# Designing a minibinder against a bacterial ferredoxin

The binder covers a largely hydrophobic helix near the C-terminus of a bacterial ferredoxin, along with a neighbouring loop that presents a proline and a glutamate. All structures and outcomes described here are computed predictions, plausible but untested by experiment.

Target sequence: MAYVITDLCTLCGACVEVCSVECIAEGDEQYYINPEKCIDCGSCYEECSSEAIFSEQDLPADKHGFLYENTNFFLKLLFLRHE

Starting binder sequence: PSPEEQFKKMVEMQEEYLERMKKAGVKTKEEVREFVDKAVERIAEEMGGITPEMIDFMKRMWFRVFAAQLN

Computed backbone of the complex, before any changes:
Amino acid sequence: MAYVITDLCTLCGACVEVCSVECIAEGDEQYYINPEKCIDCGSCYEECSSEAIFSEQDLPADKHGFLYENTNFFLKLLFLRHE
Amino acid sequence: PSPEEQFKKMVEMQEEYLERMKKAGVKTKEEVREFVDKAVERIAEEMGGITPEMIDFMKRMWFRVFAAQLN
Repeated sequence: MAYVITDLCTLCGACVEVCSVECIAEGDEQYYINPEKCIDCGSCYEECSSEAIFSEQDLPADKHGFLYENTNFFLKLLFLRHE
Repeated sequence: PSPEEQFKKMVEMQEEYLERMKKAGVKTKEEVREFVDKAVERIAEEMGGITPEMIDFMKRMWFRVFAAQLN
């Protein structure tokens, strides 16, 4: 299980500051959570003032697409890396 | 092709393969694992330039996304 950031994100950055495993990255339109690193602690969810963050279990049906967007953001970084 | 073009193609294929999985009636995580592994390997062969590390990462992330559809 992991948490998912949705399009309700306002780019405030509080989630990054509280994530103990540093699994959250800033994108152009929102922050994204790396589900492989997420330890399901919930700190980002508690700190998000725009209530943009949900556990996978509680993710609203109309926002299920953001599971794909969060995972694909980190896949994109892997494709764009310089090695 | 540029890395951005490879990524965009990958996302398009992910959406296509997700639809194929639904039509095929895949119902168990074991079936999802097999479907995803075969799909990623095929895509890597078609695109070229995909490293084993990238293949492993794609298999793990695709499995997470595709398995979520079983609920």

The 71-residue binder meets this surface with its first and third helices and the loop preceding the third. Each round mutates the parent sequence, meaning the best design so far. Residues belong to the binder unless identified as the target's.

## Round 1: E4I, Q14H, R64L

In helix 1, E4 grazes target L80 and Q14 hydrogen-bonds to target N72. In helix 3, R64 rests against target P35.

Predicted binding is greatly reduced, and the starting design remains the parent. The variant cannot be placed reliably on the target, so its contacts are unknown. Losing the glutamine's hydrogen bond is one possible cause.

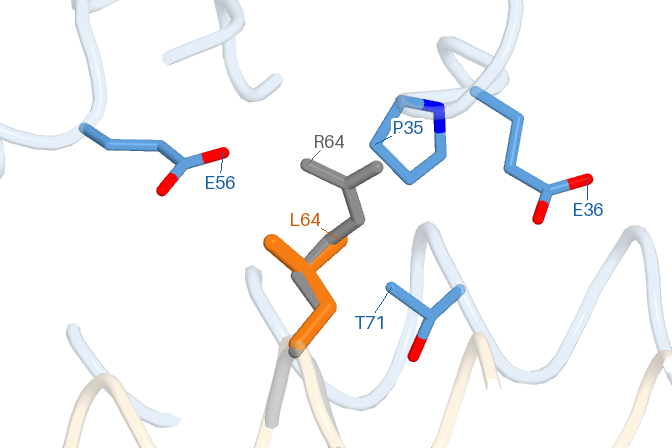
R64L, with the variant laid onto the parent's pose, showing the old side chain in gray, the new one in orange and target P35, E36, E56 and T71 in blue. Dashes in these pictures mark polar contacts in a single prediction; only those that persist from model to model count as bonds in the text.

## Round 2: Q6R, E15R

Both mutations put arginine in helix 1, where Q6 lies against target F79 and E15 makes no lasting contact.

The variant ranks better and becomes the parent sequence. R6 still touches target F79, while R15 stays free. The contacts do not explain the gain, though added positive charge may suit this acidic target.

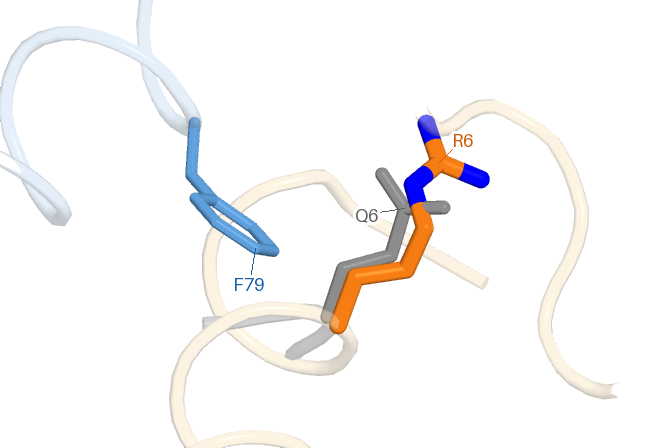
Q6R beside target F79.

## Round 3: F7I, Q14F, R64L

F7, in helix 1, nestles among target N72, L75, K76 and F79. Q14 hydrogen-bonds to target N72, and R64 touches target P35 and, in this parent, forms a salt bridge with target E56.

These mutations are expected to reduce affinity sharply and are discarded. No dependable binding geometry emerges. A smaller side chain at position 7 and the removal of two polar partners could each contribute.

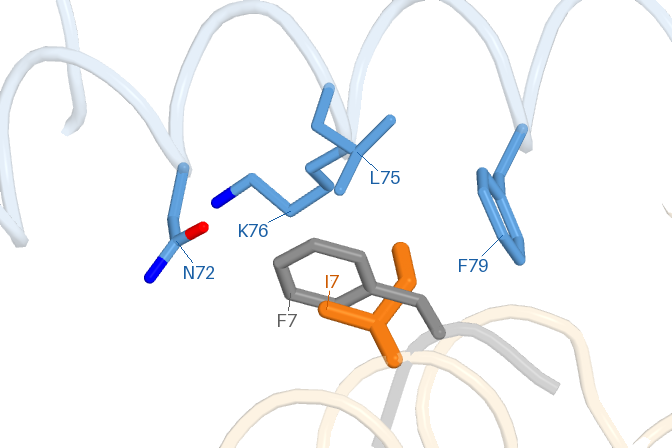
F7I with target N72, L75, K76 and F79.

## Round 4: E41D, F57M

E41, in helix 2, has no steady partner on the target. F57, in helix 3, meets the hydrophobic patch of target F74, L75 and L78.

Predicted binding is improved, and both mutations are carried forward. M57 covers the same patch, and F66 gains contact with target Y68. Flexible methionine may fit here more easily than a rigid ring, although E41D could also play a part.

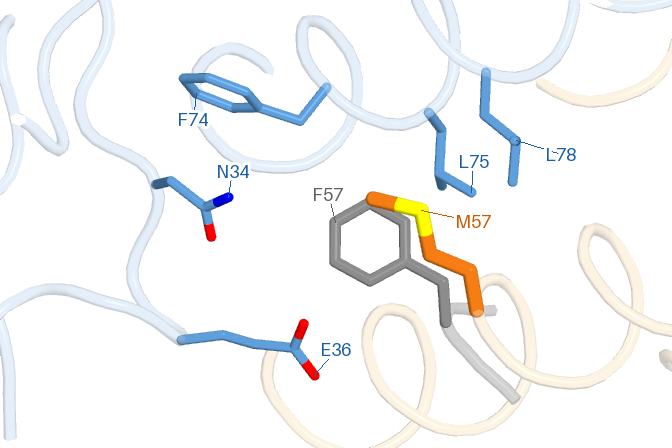
F57M with target N34, E36, F74, L75 and L78.

## Round 5: V11W, V65I

V11, in helix 1, only brushes target N72. V65, in helix 3, sits against target L67, Y68 and T71, with a backbone hydrogen bond to that tyrosine.

The pair ranks worse and is dropped. W11 reaches target E69 and N72, but I65 loses target L67, and Q14, L18 and F66 all stop packing against target Y68. The added bulk may disturb the fit around the tyrosine.

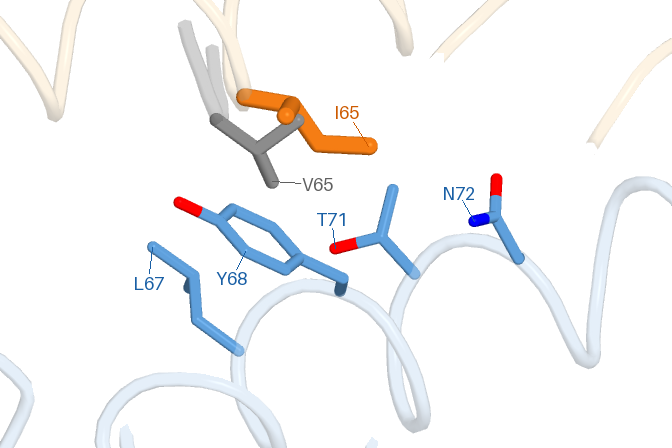
V65I with target L67, Y68, T71 and N72.

## Round 6: M58L, R64L, Q69R

All three positions lie in helix 3. M58 touches target F79, R64 contacts target P35 and pairs with target E56, and Q69 hydrogen-bonds to target Y68.

Predicted binding is reduced, so the parent stands. L58 adds contact with target L75, and R69 hydrogen-bonds to target H64 and Y68. However, L64, now against target P35 and E36, cannot form the salt bridge, and Q14 and F66 lose their packing with target Y68. These losses plausibly outweigh the gains.

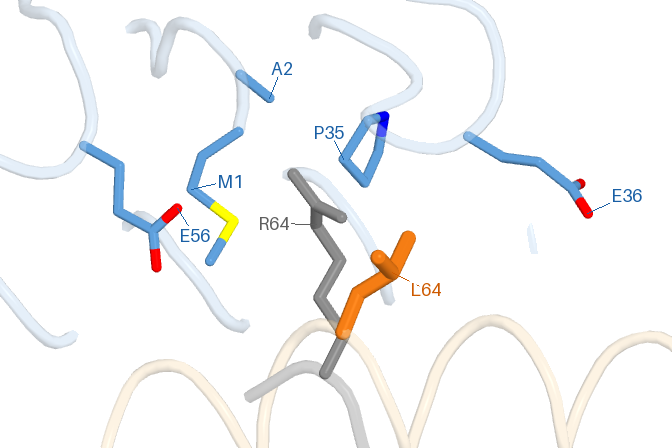
R64L with target M1, A2, P35, E36 and E56.

## Round 7: I50L, T51E, R60H

In the loop before helix 3, I50 leans on target F79 and T51 skims target H82. Within the helix, R60 forms a salt bridge with target E36.

This variant ranks far worse and is set aside. E51 packs against target H82, but L50 leaves the interface and H60 touches target E36 without a salt bridge. Contacts with target F74, L67 and Y68 also drop away. Lost charge pairing and looser packing are both likely contributors.

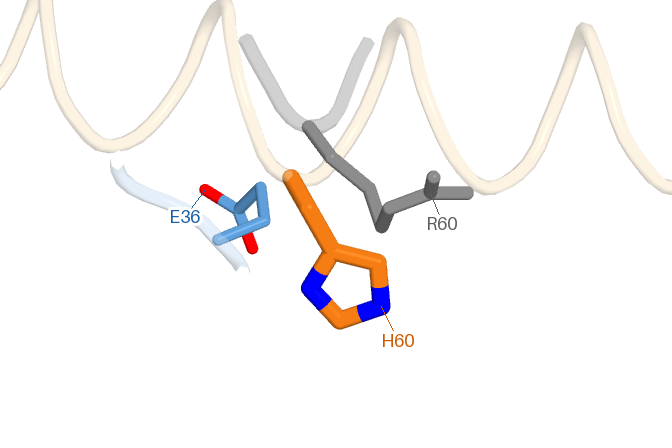
R60H beside target E36.

## Round 8: V11W, A68E

Two small residues at the interface edge are enlarged: V11 lightly touches target N72, and A68, in helix 3, just reaches target L67.

A large reduction in affinity is expected, and neither mutation is kept. The model finds no convincing placement, leaving no contacts to interpret. Both variants carrying W11 fare poorly, which suggests crowding without proving it.

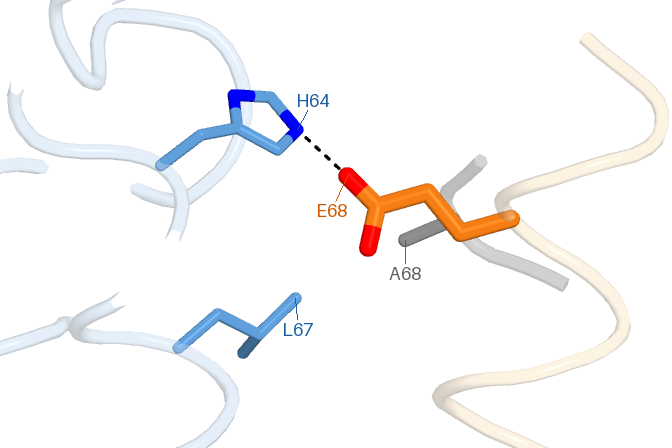
A68E with target H64 and L67.

## Round 9: E53Q, V65T

E53, early in helix 3, forms a salt bridge with target R81 and a hydrogen bond with target H82. V65 contacts target L67, Y68 and T71.

Predicted binding is essentially unchanged, and the parent is retained. Q53 hydrogen-bonds to target R81 and touches target L78, while T65 keeps target Y68 and T71. Both substitutions roughly preserve shape, which may explain the tolerance, although opposing effects could also cancel.

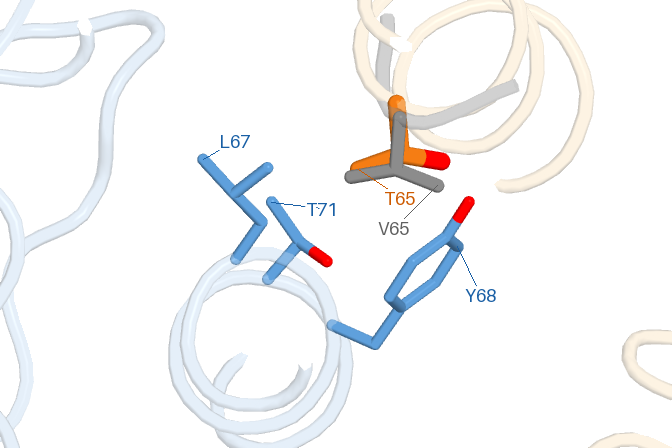
V65T with target L67, Y68 and T71.

## Round 10: P3F, Q14S

P3, at the start of helix 1, touches target L80 and E83. Q14 lies against target Y68 while hydrogen-bonding to target N72.

The variant ranks worse and is not adopted. F3 contacts target K76, F79 and L80, and S14 bonds to target Y68 instead of the asparagine. Despite new backbone hydrogen bonds to that tyrosine, R6 and F7 lose target F79 and M10 loses target L75. Helix 1 appears to shift at the expense of its hydrophobic packing.

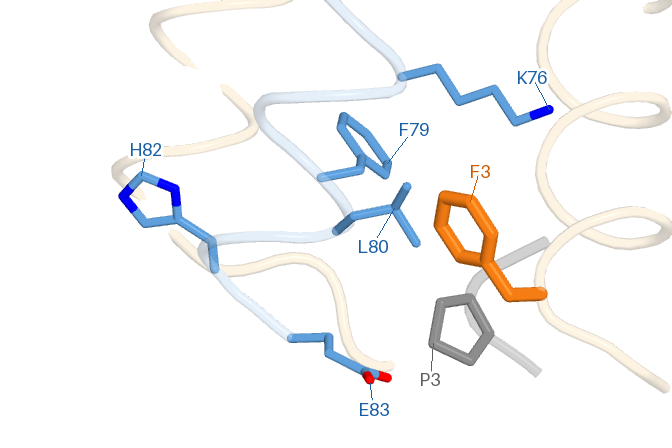
P3F with target K76, F79, L80, H82 and E83.

## Round 11: E4R, M57F

E4 makes only glancing contact with target L80. M57, which reverts to phenylalanine, covers target F74, L75 and L78.

Together the mutations are expected to reduce affinity, and the parent stays. R4 packs against target L80 and F57 meets the same patch, so the contacts offer no clear explanation. Read alongside round 4, the result suggests a preference for methionine, though neither round changes position 57 alone.

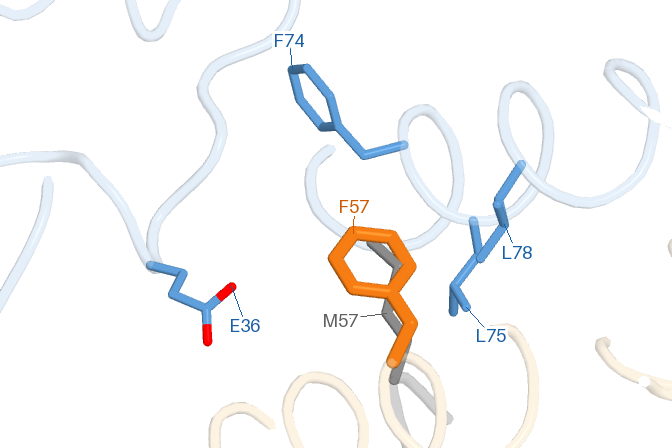
M57F with target E36, F74, L75 and L78.

## Round 12: R60E, M61L

R60 pairs with target E36. Its helix 3 neighbour M61 spans the target's loop (P35, E36) and helix (T71, L75).

Predicted binding is reduced, and both mutations are discarded. E60 places a negative charge against target E36, probably turning attraction into repulsion. Branched L61 no longer reaches that glutamate, while M57 loses target F74 and F66 loses target Y68.

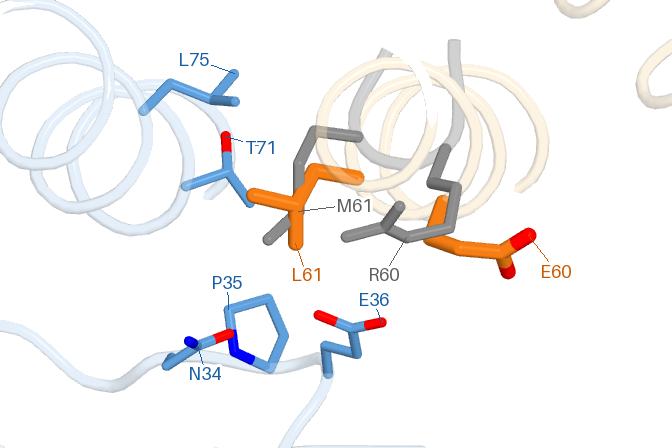
M61L and R60E with target N34, P35, E36, T71 and L75.

## Round 13: M58N, F66M

Both helix 3 residues rest on aromatic rings, M58 on target F79 and F66 on target Y68.

The design ranks far worse, leaving the parent in place. Its position on the target is too uncertain to assign contacts. Burying a polar amide against a hydrophobic surface is likely costly, and removing the ring at position 66 may add to the penalty.

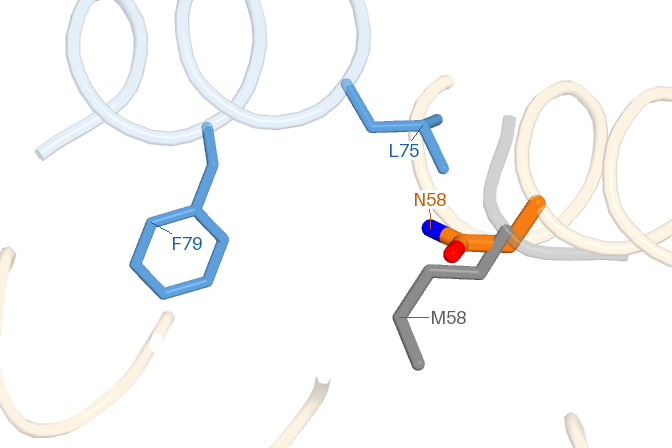
M58N with target L75 and F79.

## Round 14: P3G, R64H, Q69H

P3 contacts target L80 and E83. R64 touches target P35 and forms the salt bridge with target E56, while Q69 hydrogen-bonds to target Y68.

The combination is expected to enhance affinity and becomes the new parent sequence. Binder H64 packs against target P35 and E56 and hydrogen-bonds to the latter, and H69 preserves the bond to target Y68. G3 scarcely touches the target, T51 gains target H82, and L18 loses its packing with target Y68. Unlike leucine, histidine at position 64 offers the glutamate a polar partner, which may help, but the three effects cannot be separated.

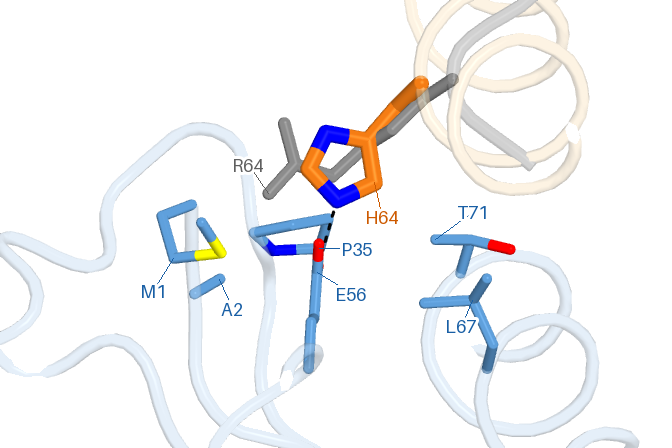
R64H with target M1, A2, P35, E56, L67 and T71.

## Round 15: L18M, H64K, V65H

L18, in helix 1, now only grazes target Y68. Binder H64 engages target P35 and E56, and V65 fits against target L67, Y68 and T71.

Predicted binding is strongly reduced, and the mutations are dropped. K64 forms a salt bridge with target E56 but trades target P35 for L67. H65 retains only target Y68, M18 has no stable contact, and the Q14 hydrogen bond moves from target N72 to Y68. A polar ring may be too large for the valine's niche.

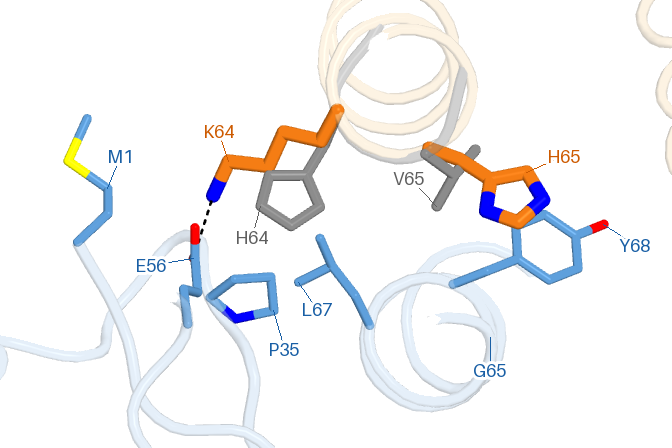
H64K and V65H, with the parent binder laid onto the new pose, beside target M1, P35, E56, G65, L67 and Y68.

## Round 16: V65I, A68E

Near the end of helix 3, V65 contacts target L67, Y68 and T71, and A68 brushes target L67.

The parent is kept, as this variant ranks worse. E68 hydrogen-bonds to target H64 and packs against target L67, but I65 loses that leucine. Q14 and F66 lose their packing with target Y68, and M61 loses target P35. The resemblance to round 5 suggests that even one extra carbon at position 65 may unsettle its neighbours.

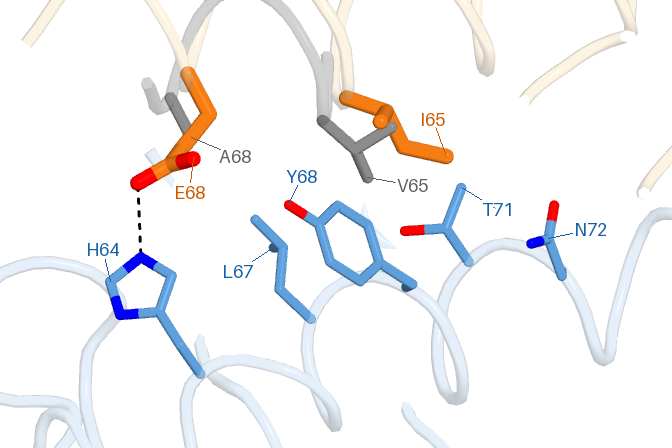
V65I and A68E with target H64, L67, Y68, T71 and N72.

## Round 17: L18M, I43V

L18 lies just within reach of target Y68, while I43, in helix 2, makes no persistent target contact.

These conservative mutations are expected to reduce affinity and are not retained. Neither new residue gains a contact, yet target Y68 loses both its packing with F66 and its hydrogen bond with H69. The effect is probably indirect, perhaps through packing between the binder's helices.

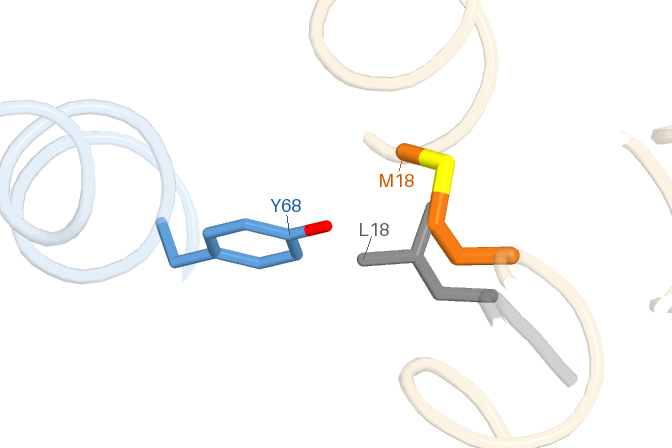
L18M beside target Y68.

## Round 18: L18S, M58N

Two hydrophobic residues become polar: L18, at the fringe of target Y68, and M58, against target F79.

The variant ranks far worse, and the parent stands. S18 hydrogen-bonds to target Y68 and N58 touches target L75 and F79, but M10 loses target L75 and M57 loses target F74. As in round 13, asparagine seems poorly matched to this nonpolar patch, and serine may also weaken the binder's core.

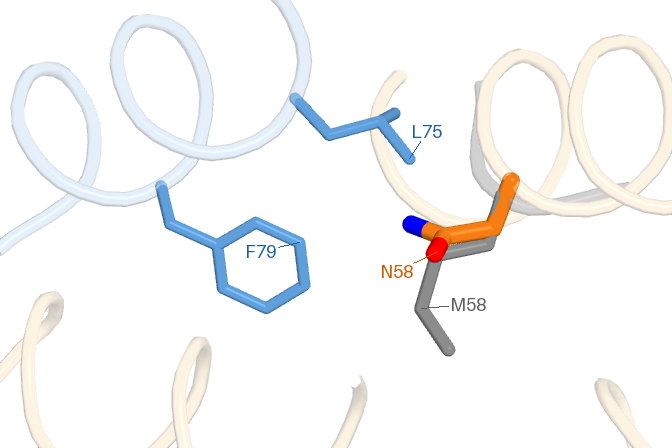
M58N with target L75 and F79.

## The final design

The best design is the parent established in round 14, carrying P3G, Q6R, E15R, E41D, F57M, R64H and Q69H. It ranks far better than the start, and its interface is predicted with confidence.

Final binder sequence: PSGEERFKKMVEMQREYLERMKKAGVKTKEEVREFVDKAVDRIAEEMGGITPEMIDMMKRMWFHVFAAHLN

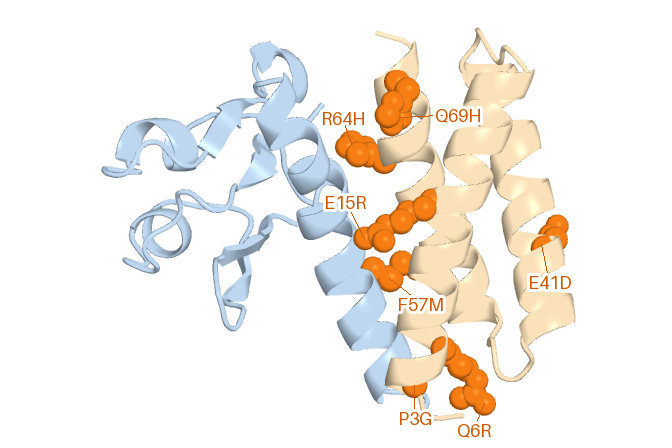
The final complex, with the target in pale blue, the binder in pale orange and side chains that differ from the start as orange spheres.

## What this target wants from a binder

Because mutations always come in groups, preferences at single positions are inferences. The predictions favor a continuous hydrophobic face over target F74, L75, L78 and F79, supplied by F7, M10, I50, M54, M57 and M58, with M61 extending it to the target's loop. Methionine appears preferable to phenylalanine at position 57.

Around that face, they favor polar partners: Q14 for target N72, a positive R60 for target E36, histidine at position 64 for target E56, and glutamate or glutamine at position 53 for target R81. Target Y68 is best surrounded by Q14, F66, a hydrogen-bonding residue at position 69 and a valine-sized side chain at position 65.

The predictions argue against asparagine at position 58, removing the charge at 60, leucine at 64, extra bulk at 11 or 65, and replacing Q14 or L18. In the models, new contacts at the rim seldom compensate for disturbed packing along the target's helix.